User: The target is a bacterial type II toxin-antitoxin system mRNA interferase toxin of the RelE/StbE family.

Target sequence: MTASFTLRFRKQYQKLSQEHKTKFDKQLTFLLANLRHPSLRAKKYDETNDIWQARVDDDYRFYFQIDGETYVLLSIIPHPK

Starting nanobody, numbered sequentially along the chain: QVQLQESGGGLVQAGGSLRLSCAASAAISSIYYVGWYRQAPGKERAAAAAASTASPGYAADSVKGRFTISRDNAKNTVYLQMNSLKPEDTAVYYCAALVESSLFRLYWGQGTQVTVSS

Predicted structure:
């Protein structure tokens, strides 16, 4: 599996604190190895548009689609508490 | 378009060391994330080690303490130092890099063979 990132995701990632960039980079490593890695808590988020949600930490989630062998990273945003 | 090329693989005796290089084309301005993945015969590709500009190196438990990532952004090159090699480390090694260019995209190298003899 490989990855591509939308312009929206790129802008959101670049605005993250260094702490959250670090946490996402680790989650990306897990995602590229195994979609079912427990730390990801990956699940289908929007059935109609086939959007998945995965965890960065308690505060942030990221969202992606699976297109063939590519994870298409759509957004990374705060999770409402 | 960015291209990654691994080099430095080969045959080495158990207990030996190798340094792999992952050179990026001149089109890259920076490397944010690098991962080294490996695929042993008959197995799926697995993560070995990763690092980014935002975090220190990460290593899988099977290679922790033996493999170290370093980088030279001026040369657009990433290194994997592999020490105390074991026959179980035999695999094709791939680098993957998240590069900030006109695209924010993960690129994969073509792989380099590492063979560790007993």

Reply: All structures and binding effects here are model predictions, and experiments might show something different.

User: The first trial is Y32K in the binder's CDR1, where Tyr32 only grazes the target's Gln14. What happens?

Reply: The swap is predicted to be tolerated, with no gain, so the starting design remains the incumbent. Lys32 finds no lasting partner and the binder adopts a different pose. The tyrosine probably contributes little in the starting arrangement.

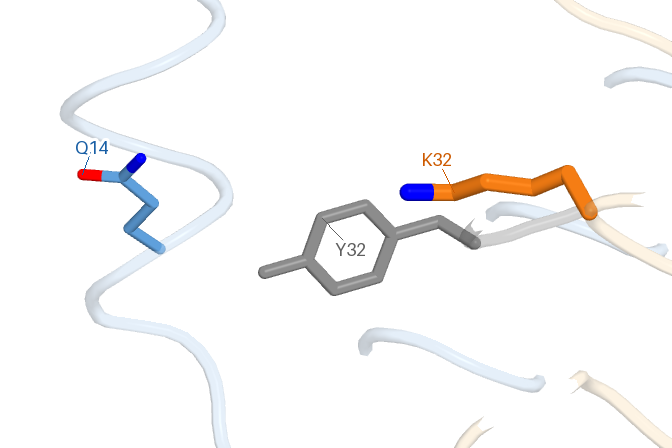
Y32K is shown with target Gln14, with the old side chain gray, the new one orange and target residues blue. The close-ups each come from a single predicted structure, whose polar contacts are dashed; the text counts only contacts that most of the models share.

User: What about E100L in CDR3? Glu100 forms a salt bridge with the target's Arg10.

Reply: It is inferior by the score and is dropped. The binder can no longer be placed reliably. Leucine cannot pair with arginine's charge, which may matter in this design.

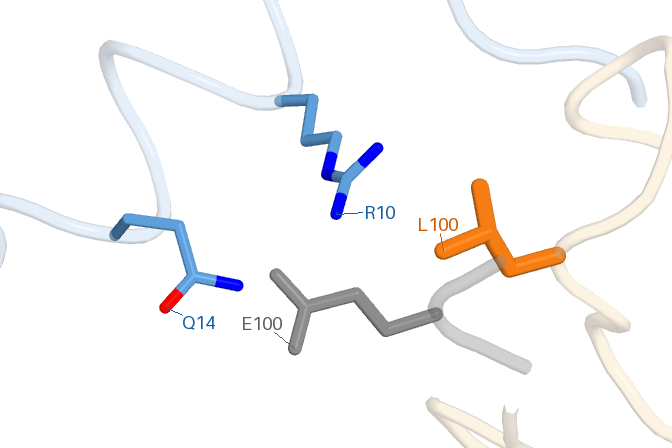
E100L is shown with target Arg10 and Gln14.

User: Next come A50S and A54T in CDR2. Ala50 rests against target Thr29, while Ala54 touches Lys21 and hydrogen-bonds through its backbone to Thr22.

Reply: The pair is neutral by the score, so the incumbent stays. The pose shifts, leaving Ser50 brushing Thr22 and the Thr54 backbone bonded to Gln18. Binder Tyr32 gains hydrogen bonds to Tyr13 and Asp25, but the target's Thr29, Leu32 and Asp25 lose their contacts with Tyr33, Tyr37 and Ser52, respectively. Gains and losses seem to cancel.

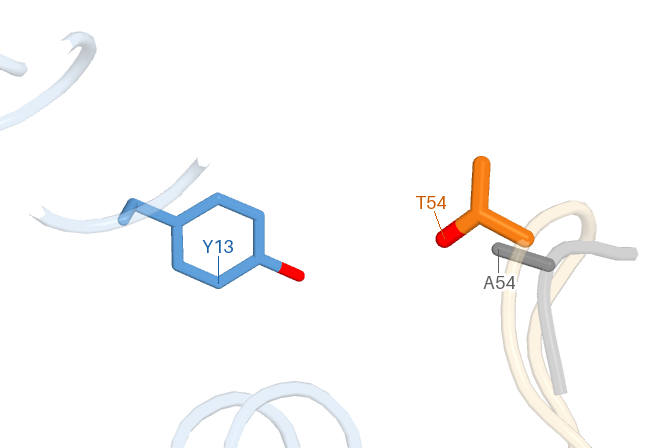
A54T is shown with target Tyr13, the old binder laid onto the new pose.

User: And R105K with L106F in CDR3? Arg105 skims target Ala3. Leu106 pairs backbone to backbone with Ala3 and nestles against it and Leu32.

Reply: The calculation strongly disfavors them, and neither is kept. No dependable pose emerges. A bulky ring at 106 may crowd the backbone pairing, though the two swaps cannot be separated.

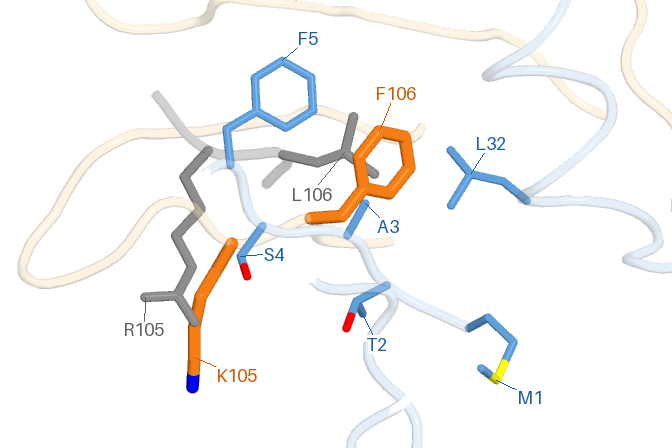
L106F and R105K are shown with target Met1 through Phe5 and Leu32.

User: Now F104M with L106I. Phe104 pairs with the backbone of target Phe5 and lies against Phe5 and Arg10, while Leu106 has its Ala3 and Leu32 contacts.

Reply: This design is far superior by the score and becomes the incumbent. Met104 retains the Phe5 pairing and Arg10 contact. Ile106 keeps leucine's contacts, reaches Phe5 and adds a backbone hydrogen bond to Thr2. Binder Tyr32 now bonds to Tyr13, and Arg105 meets Ser4. Glu100 loses its salt bridge, so that link appears dispensable here.

Flexible methionine and strand-favoring isoleucine may fit the target's N-terminal strand better, but this trial cannot divide the credit.

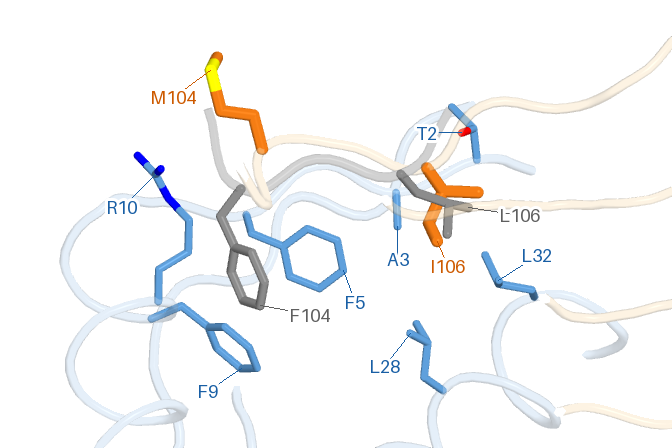
L106I and F104M are shown with target residues including Thr2, Ala3, Phe5, Arg10 and Leu32.

User: How does S55M fare in CDR2? Ser55 touches target Thr22.

Reply: It is predicted to boost binding and joins the incumbent. Met55 spans Thr22, Asp25 and Lys26, and the binder's framework Glu44 gains a hydrogen bond to Asn34. The longer side chain probably covers helix surface that serine cannot reach.

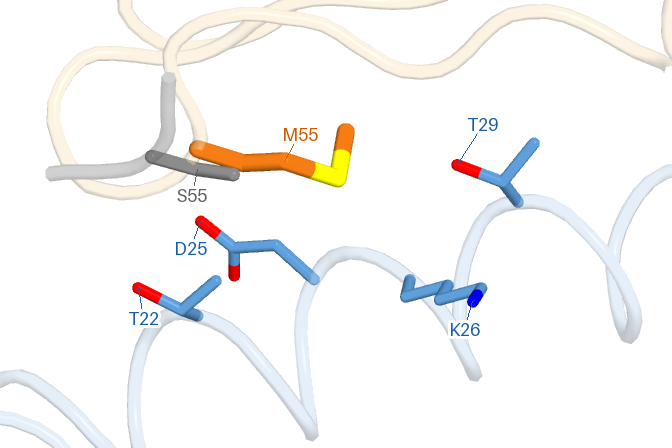
S55M is shown with target Thr22, Asp25, Lys26 and Thr29.

User: Then Y32F with Y58L? In the incumbent, Tyr32 leans on target Tyr13 and hydrogen-bonds to it and Asp25. Tyr58, in CDR2, covers Lys26, Thr29 and Phe30.

Reply: The pair is disfavored by the calculation and set aside. Phe32 still touches Tyr13 but lacks the hydroxyl for those bonds, and Leu58 reaches only Lys26. Either loss could be responsible.

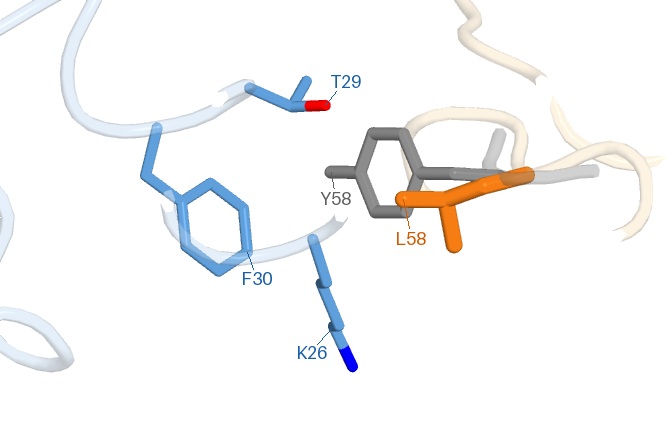
Y58L is shown with target Lys26, Thr29 and Phe30.

User: What if M104F and I106L restore the original residues? Met104 holds the target's Phe5 backbone and touches Arg10. Ile106 has backbone bonds to Thr2 and Ala3 and contacts Leu32.

Reply: That is predicted to be severely damaging, so Met104 and Ile106 stay. The pose changes: Phe104 pairs with Ala3 instead of Phe5, and Leu106 moves to Thr29 and Leu32 without its backbone bonds. CDR3 seems to slip out of register with the target strand.

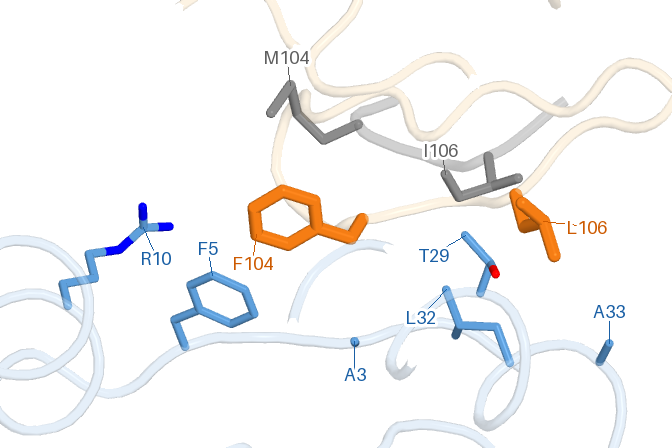
M104F and I106L are shown with target residues including Ala3, Phe5, Thr29 and Leu32, the old binder laid onto the new pose.

User: Next are A54E and Y58R. Ala54 sits by target Lys21 and Thr22, and Tyr58 lies across Lys26, Thr29 and Phe30.

Reply: They are far inferior by the score and are discarded. The binder's position becomes uncertain. Glutamate may be too large for its site, or arginine may be repelled by Lys26, but neither is tested alone.

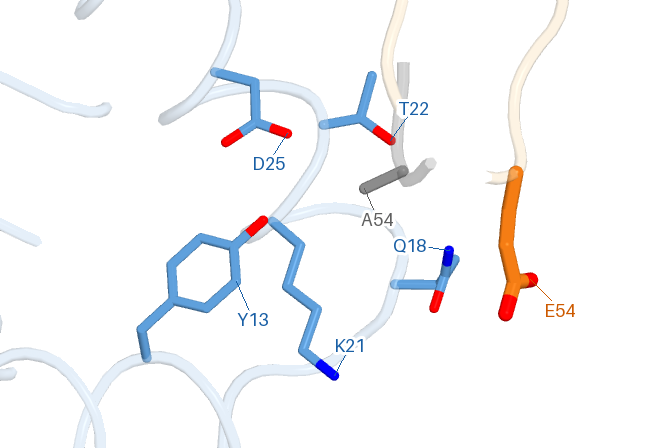
A54E is shown with target Tyr13, Gln18, Lys21, Thr22 and Asp25, the variant laid onto the earlier pose.

User: And A54P alone, at the residue that touches target Lys21 and bonds through its backbone to Thr22?

Reply: It is predicted to diminish binding sharply, so Ala54 stays. In a different pose, Pro54 merely brushes Gln18. Proline restricts the backbone and has no amide hydrogen, either of which could disrupt the Thr22 bond.

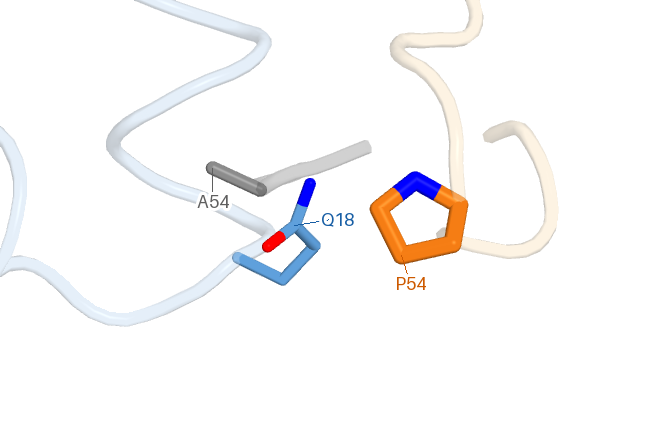
A54P is shown with target Gln18, the old binder laid onto the new pose.

User: What does R105P do? Arg105 rests against target Ser4.

Reply: The calculation disfavors it, and the incumbent holds. Pro105 makes only glancing contact with Ala3 and Ser4, while framework Trp108 trades its hydrogen bond to the target's Met1 backbone for one to Thr2. Proline likely suits this strand-like stretch poorly.

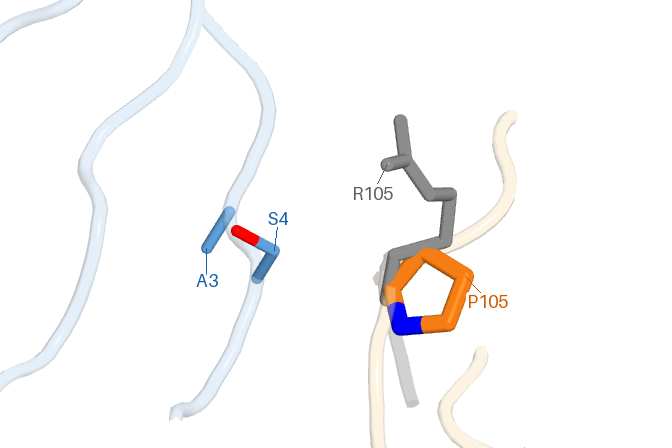
R105P is shown with target Ala3 and Ser4.

User: Now Y33D in CDR1. Tyr33 hydrogen-bonds to target Thr29 and lies against it and Leu32.

Reply: This swap is predicted to be highly damaging and is not kept. No trustworthy pose remains. Aspartate probably cannot replace the ring's coverage, and it brings a negative charge toward a largely nonpolar patch near Asp25.

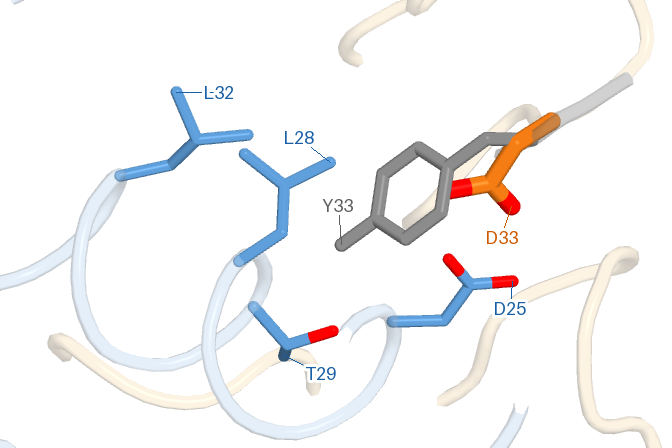
Y33D is shown with target Asp25, Leu28, Thr29 and Leu32, the variant laid onto the earlier pose.

User: How about R105G, removing the side chain that meets target Ser4?

Reply: It is inferior by the score, so Arg105 remains. Gly105 only skims Ala3, Ser4 and Phe5. The binder also loses the Met104 pairing with Phe5 and the Glu44 bond to Asn34. Glycine's flexibility may loosen the strand.

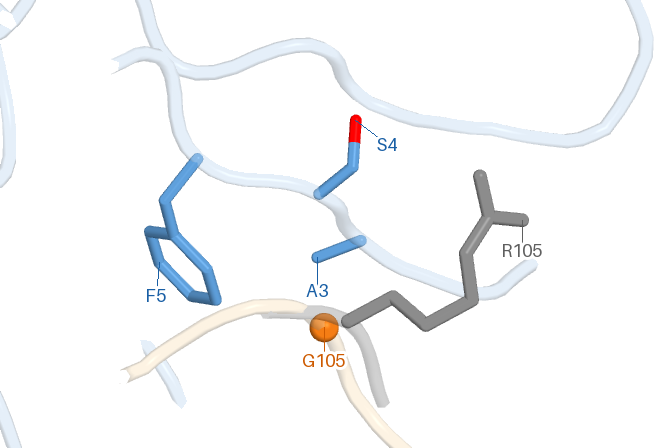
R105G is shown with target Ala3, Ser4 and Phe5.

User: And R105Q, at that same contact with target Ser4?

Reply: Glutamine is predicted to be tolerated, though it does not displace the incumbent. Gln105 keeps the Ser4 contact. Alongside proline and glycine, this suggests that the position needs an ordinary backbone and a side chain reaching Ser4, but no positive charge.

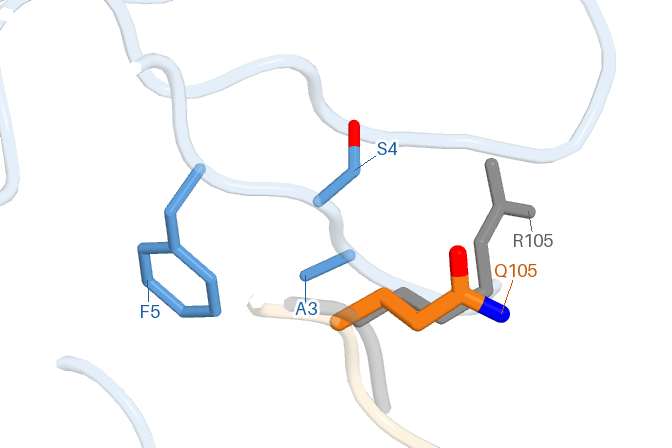
R105Q is shown with target Ala3, Ser4 and Phe5.

User: Next, Y33L with I106R. Tyr33 bonds to target Thr29, Ile106 bonds to Thr2 and Ala3, and both touch Leu32.

Reply: The pair is heavily disfavored by the calculation and dropped. The binder has no reliable placement. Losing the tyrosine and putting a charge beside nonpolar Leu32 are both plausible causes.

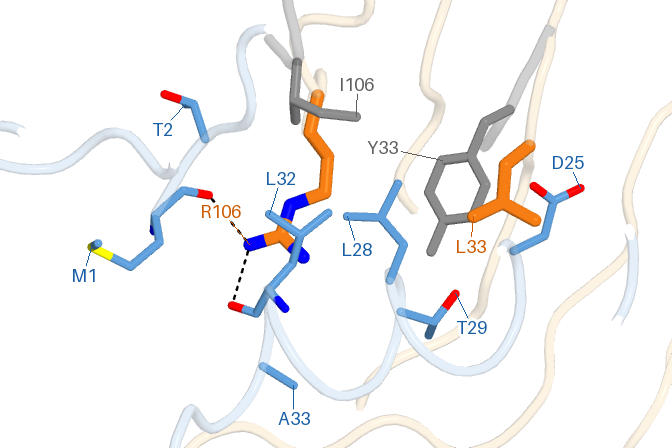
I106R and Y33L are shown with target residues including Thr2, Leu28, Thr29 and Leu32.

User: What about Y32G with L98W? Tyr32 bonds to target Tyr13 and Asp25, and Leu98 in CDR3 contacts Phe5.

Reply: Together they are predicted to diminish binding greatly, so neither carries forward. Gly32 has no stable contact, Trp98 still meets Phe5, and Glu44 loses target Asn34. Removing the now engaged Tyr32 may be costly, but tryptophan's bulk could also be to blame.

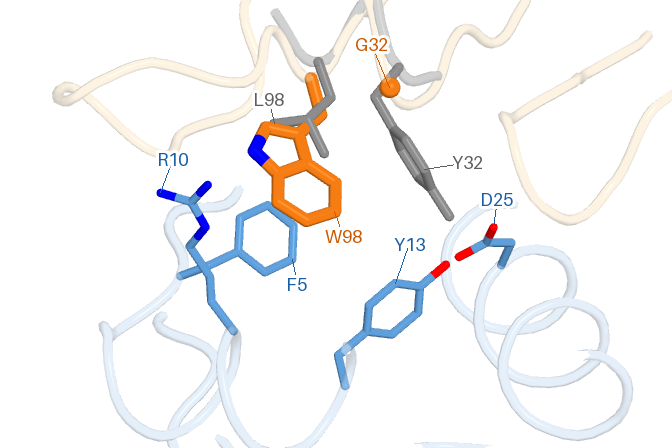
L98W and Y32G are shown with target Phe5, Arg10, Tyr13 and Asp25.

User: And M104F by itself? Met104 pairs with target Phe5 and touches Arg10.

Reply: It is far inferior by the score, and Met104 stays. The pose changes, with Phe104 again pairing with Ala3 and lying against Ala3 and Phe5. This isolates position 104: even with Ile106 present, methionine appears to hold the register better than a rigid ring.

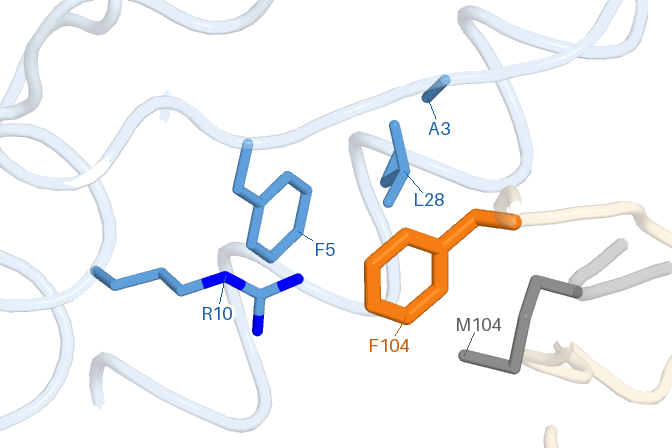
M104F is shown with target Ala3, Phe5, Arg10 and Leu28, the old binder laid onto the new pose.

User: Then Y58F, where Tyr58 covers target Lys26, Thr29 and Phe30?

Reply: The calculation finds little difference, so the incumbent stands. Phe58 keeps all those contacts, although binder Tyr33 no longer lies snugly against Thr29. The ring seems to matter more than the hydroxyl.

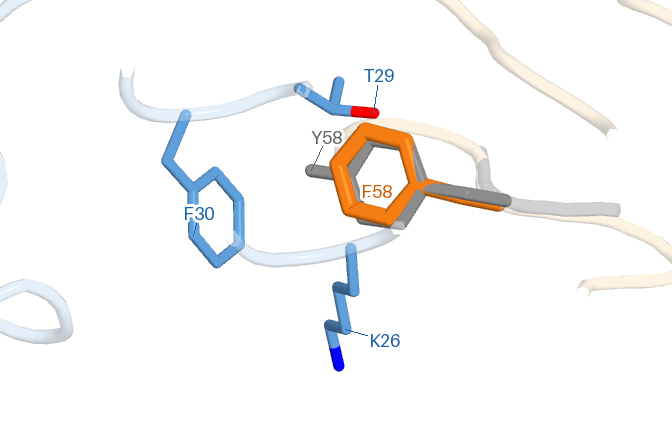
Y58F is shown with target Lys26, Thr29 and Phe30.

User: What of M104K with I106M? Met104 engages target Phe5 and Arg10, and Ile106 engages Thr2, Ala3 and Leu32.

Reply: They are predicted to be very damaging and are not adopted. Lys104 just grazes Ala3, and Met106 keeps only the backbone bond to Thr2. Binder Glu44, Ala50 and Trp108 also lose contacts with Asn34, Thr29 and Met1, respectively. Repulsion between Lys104 and Arg10 might contribute, as might losing isoleucine's branched shape.

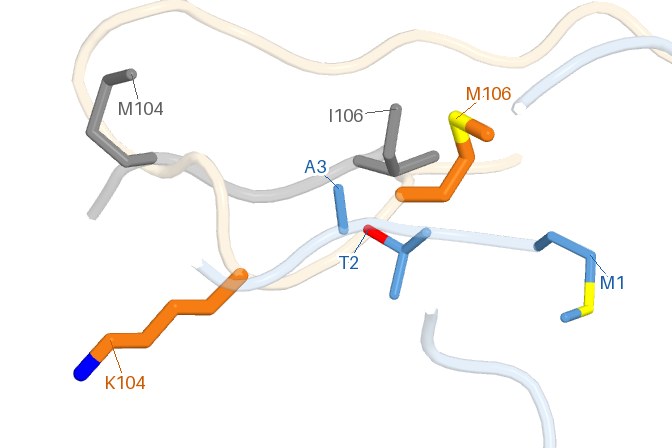
I106M and M104K are shown with target Met1, Thr2 and Ala3, the old binder laid onto the new pose.

User: Which design is best overall?

Reply: The one carrying S55M, F104M and L106I is far superior to the start by the score, and its interface is predicted with confidence.

Final sequence: QVQLQESGGGLVQAGGSLRLSCAASAAISSIYYVGWYRQAPGKERAAAAAASTAMPGYAADSVKGRFTISRDNAKNTVYLQMNSLKPEDTAVYYCAALVESSLMRIYWGQGTQVTVSS

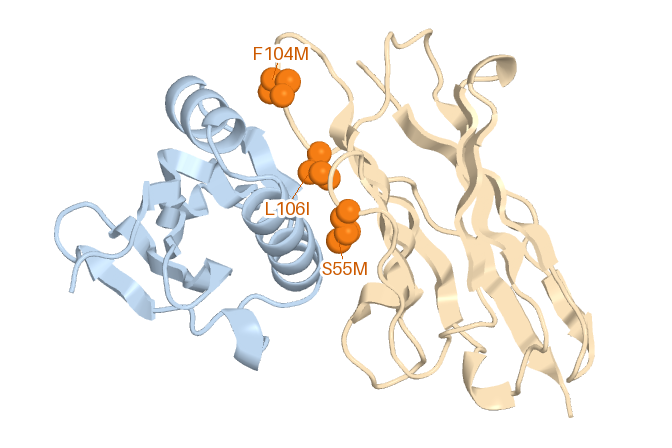
The whole final complex is shown with the target pale blue, the binder pale orange and side chains that differ from the start as orange spheres.

User: So what does this target want from a binder?

Reply: The predictions favor a CDR3 that pairs with the target's N-terminal strand at Thr2, Ala3 and Phe5. That works best with flexible Met104, branched nonpolar Ile106 beside target Leu32, and arginine or glutamine at 105 against Ser4. Binder Leu98 and Trp108 add contacts along this end of the target.

On the helix from Lys21 to Ala33, they favor binder Tyr33 at Thr29 and Leu32, a long Met55 across Thr22, Asp25 and Lys26, and an aromatic ring at 58 reaching Phe30. The favored design also keeps a small Ala54, Tyr37 against the helix, and Tyr32 bonded to target Tyr13 and Asp25.

They argue against phenylalanine at binder position 104, proline at 54 or 105, glycine at 105 and aspartate at 33. Leucine at 100 is disfavored in the starting design. Charged residues at 54, 58, 104 and 106 also look risky, though that evidence comes only from paired swaps.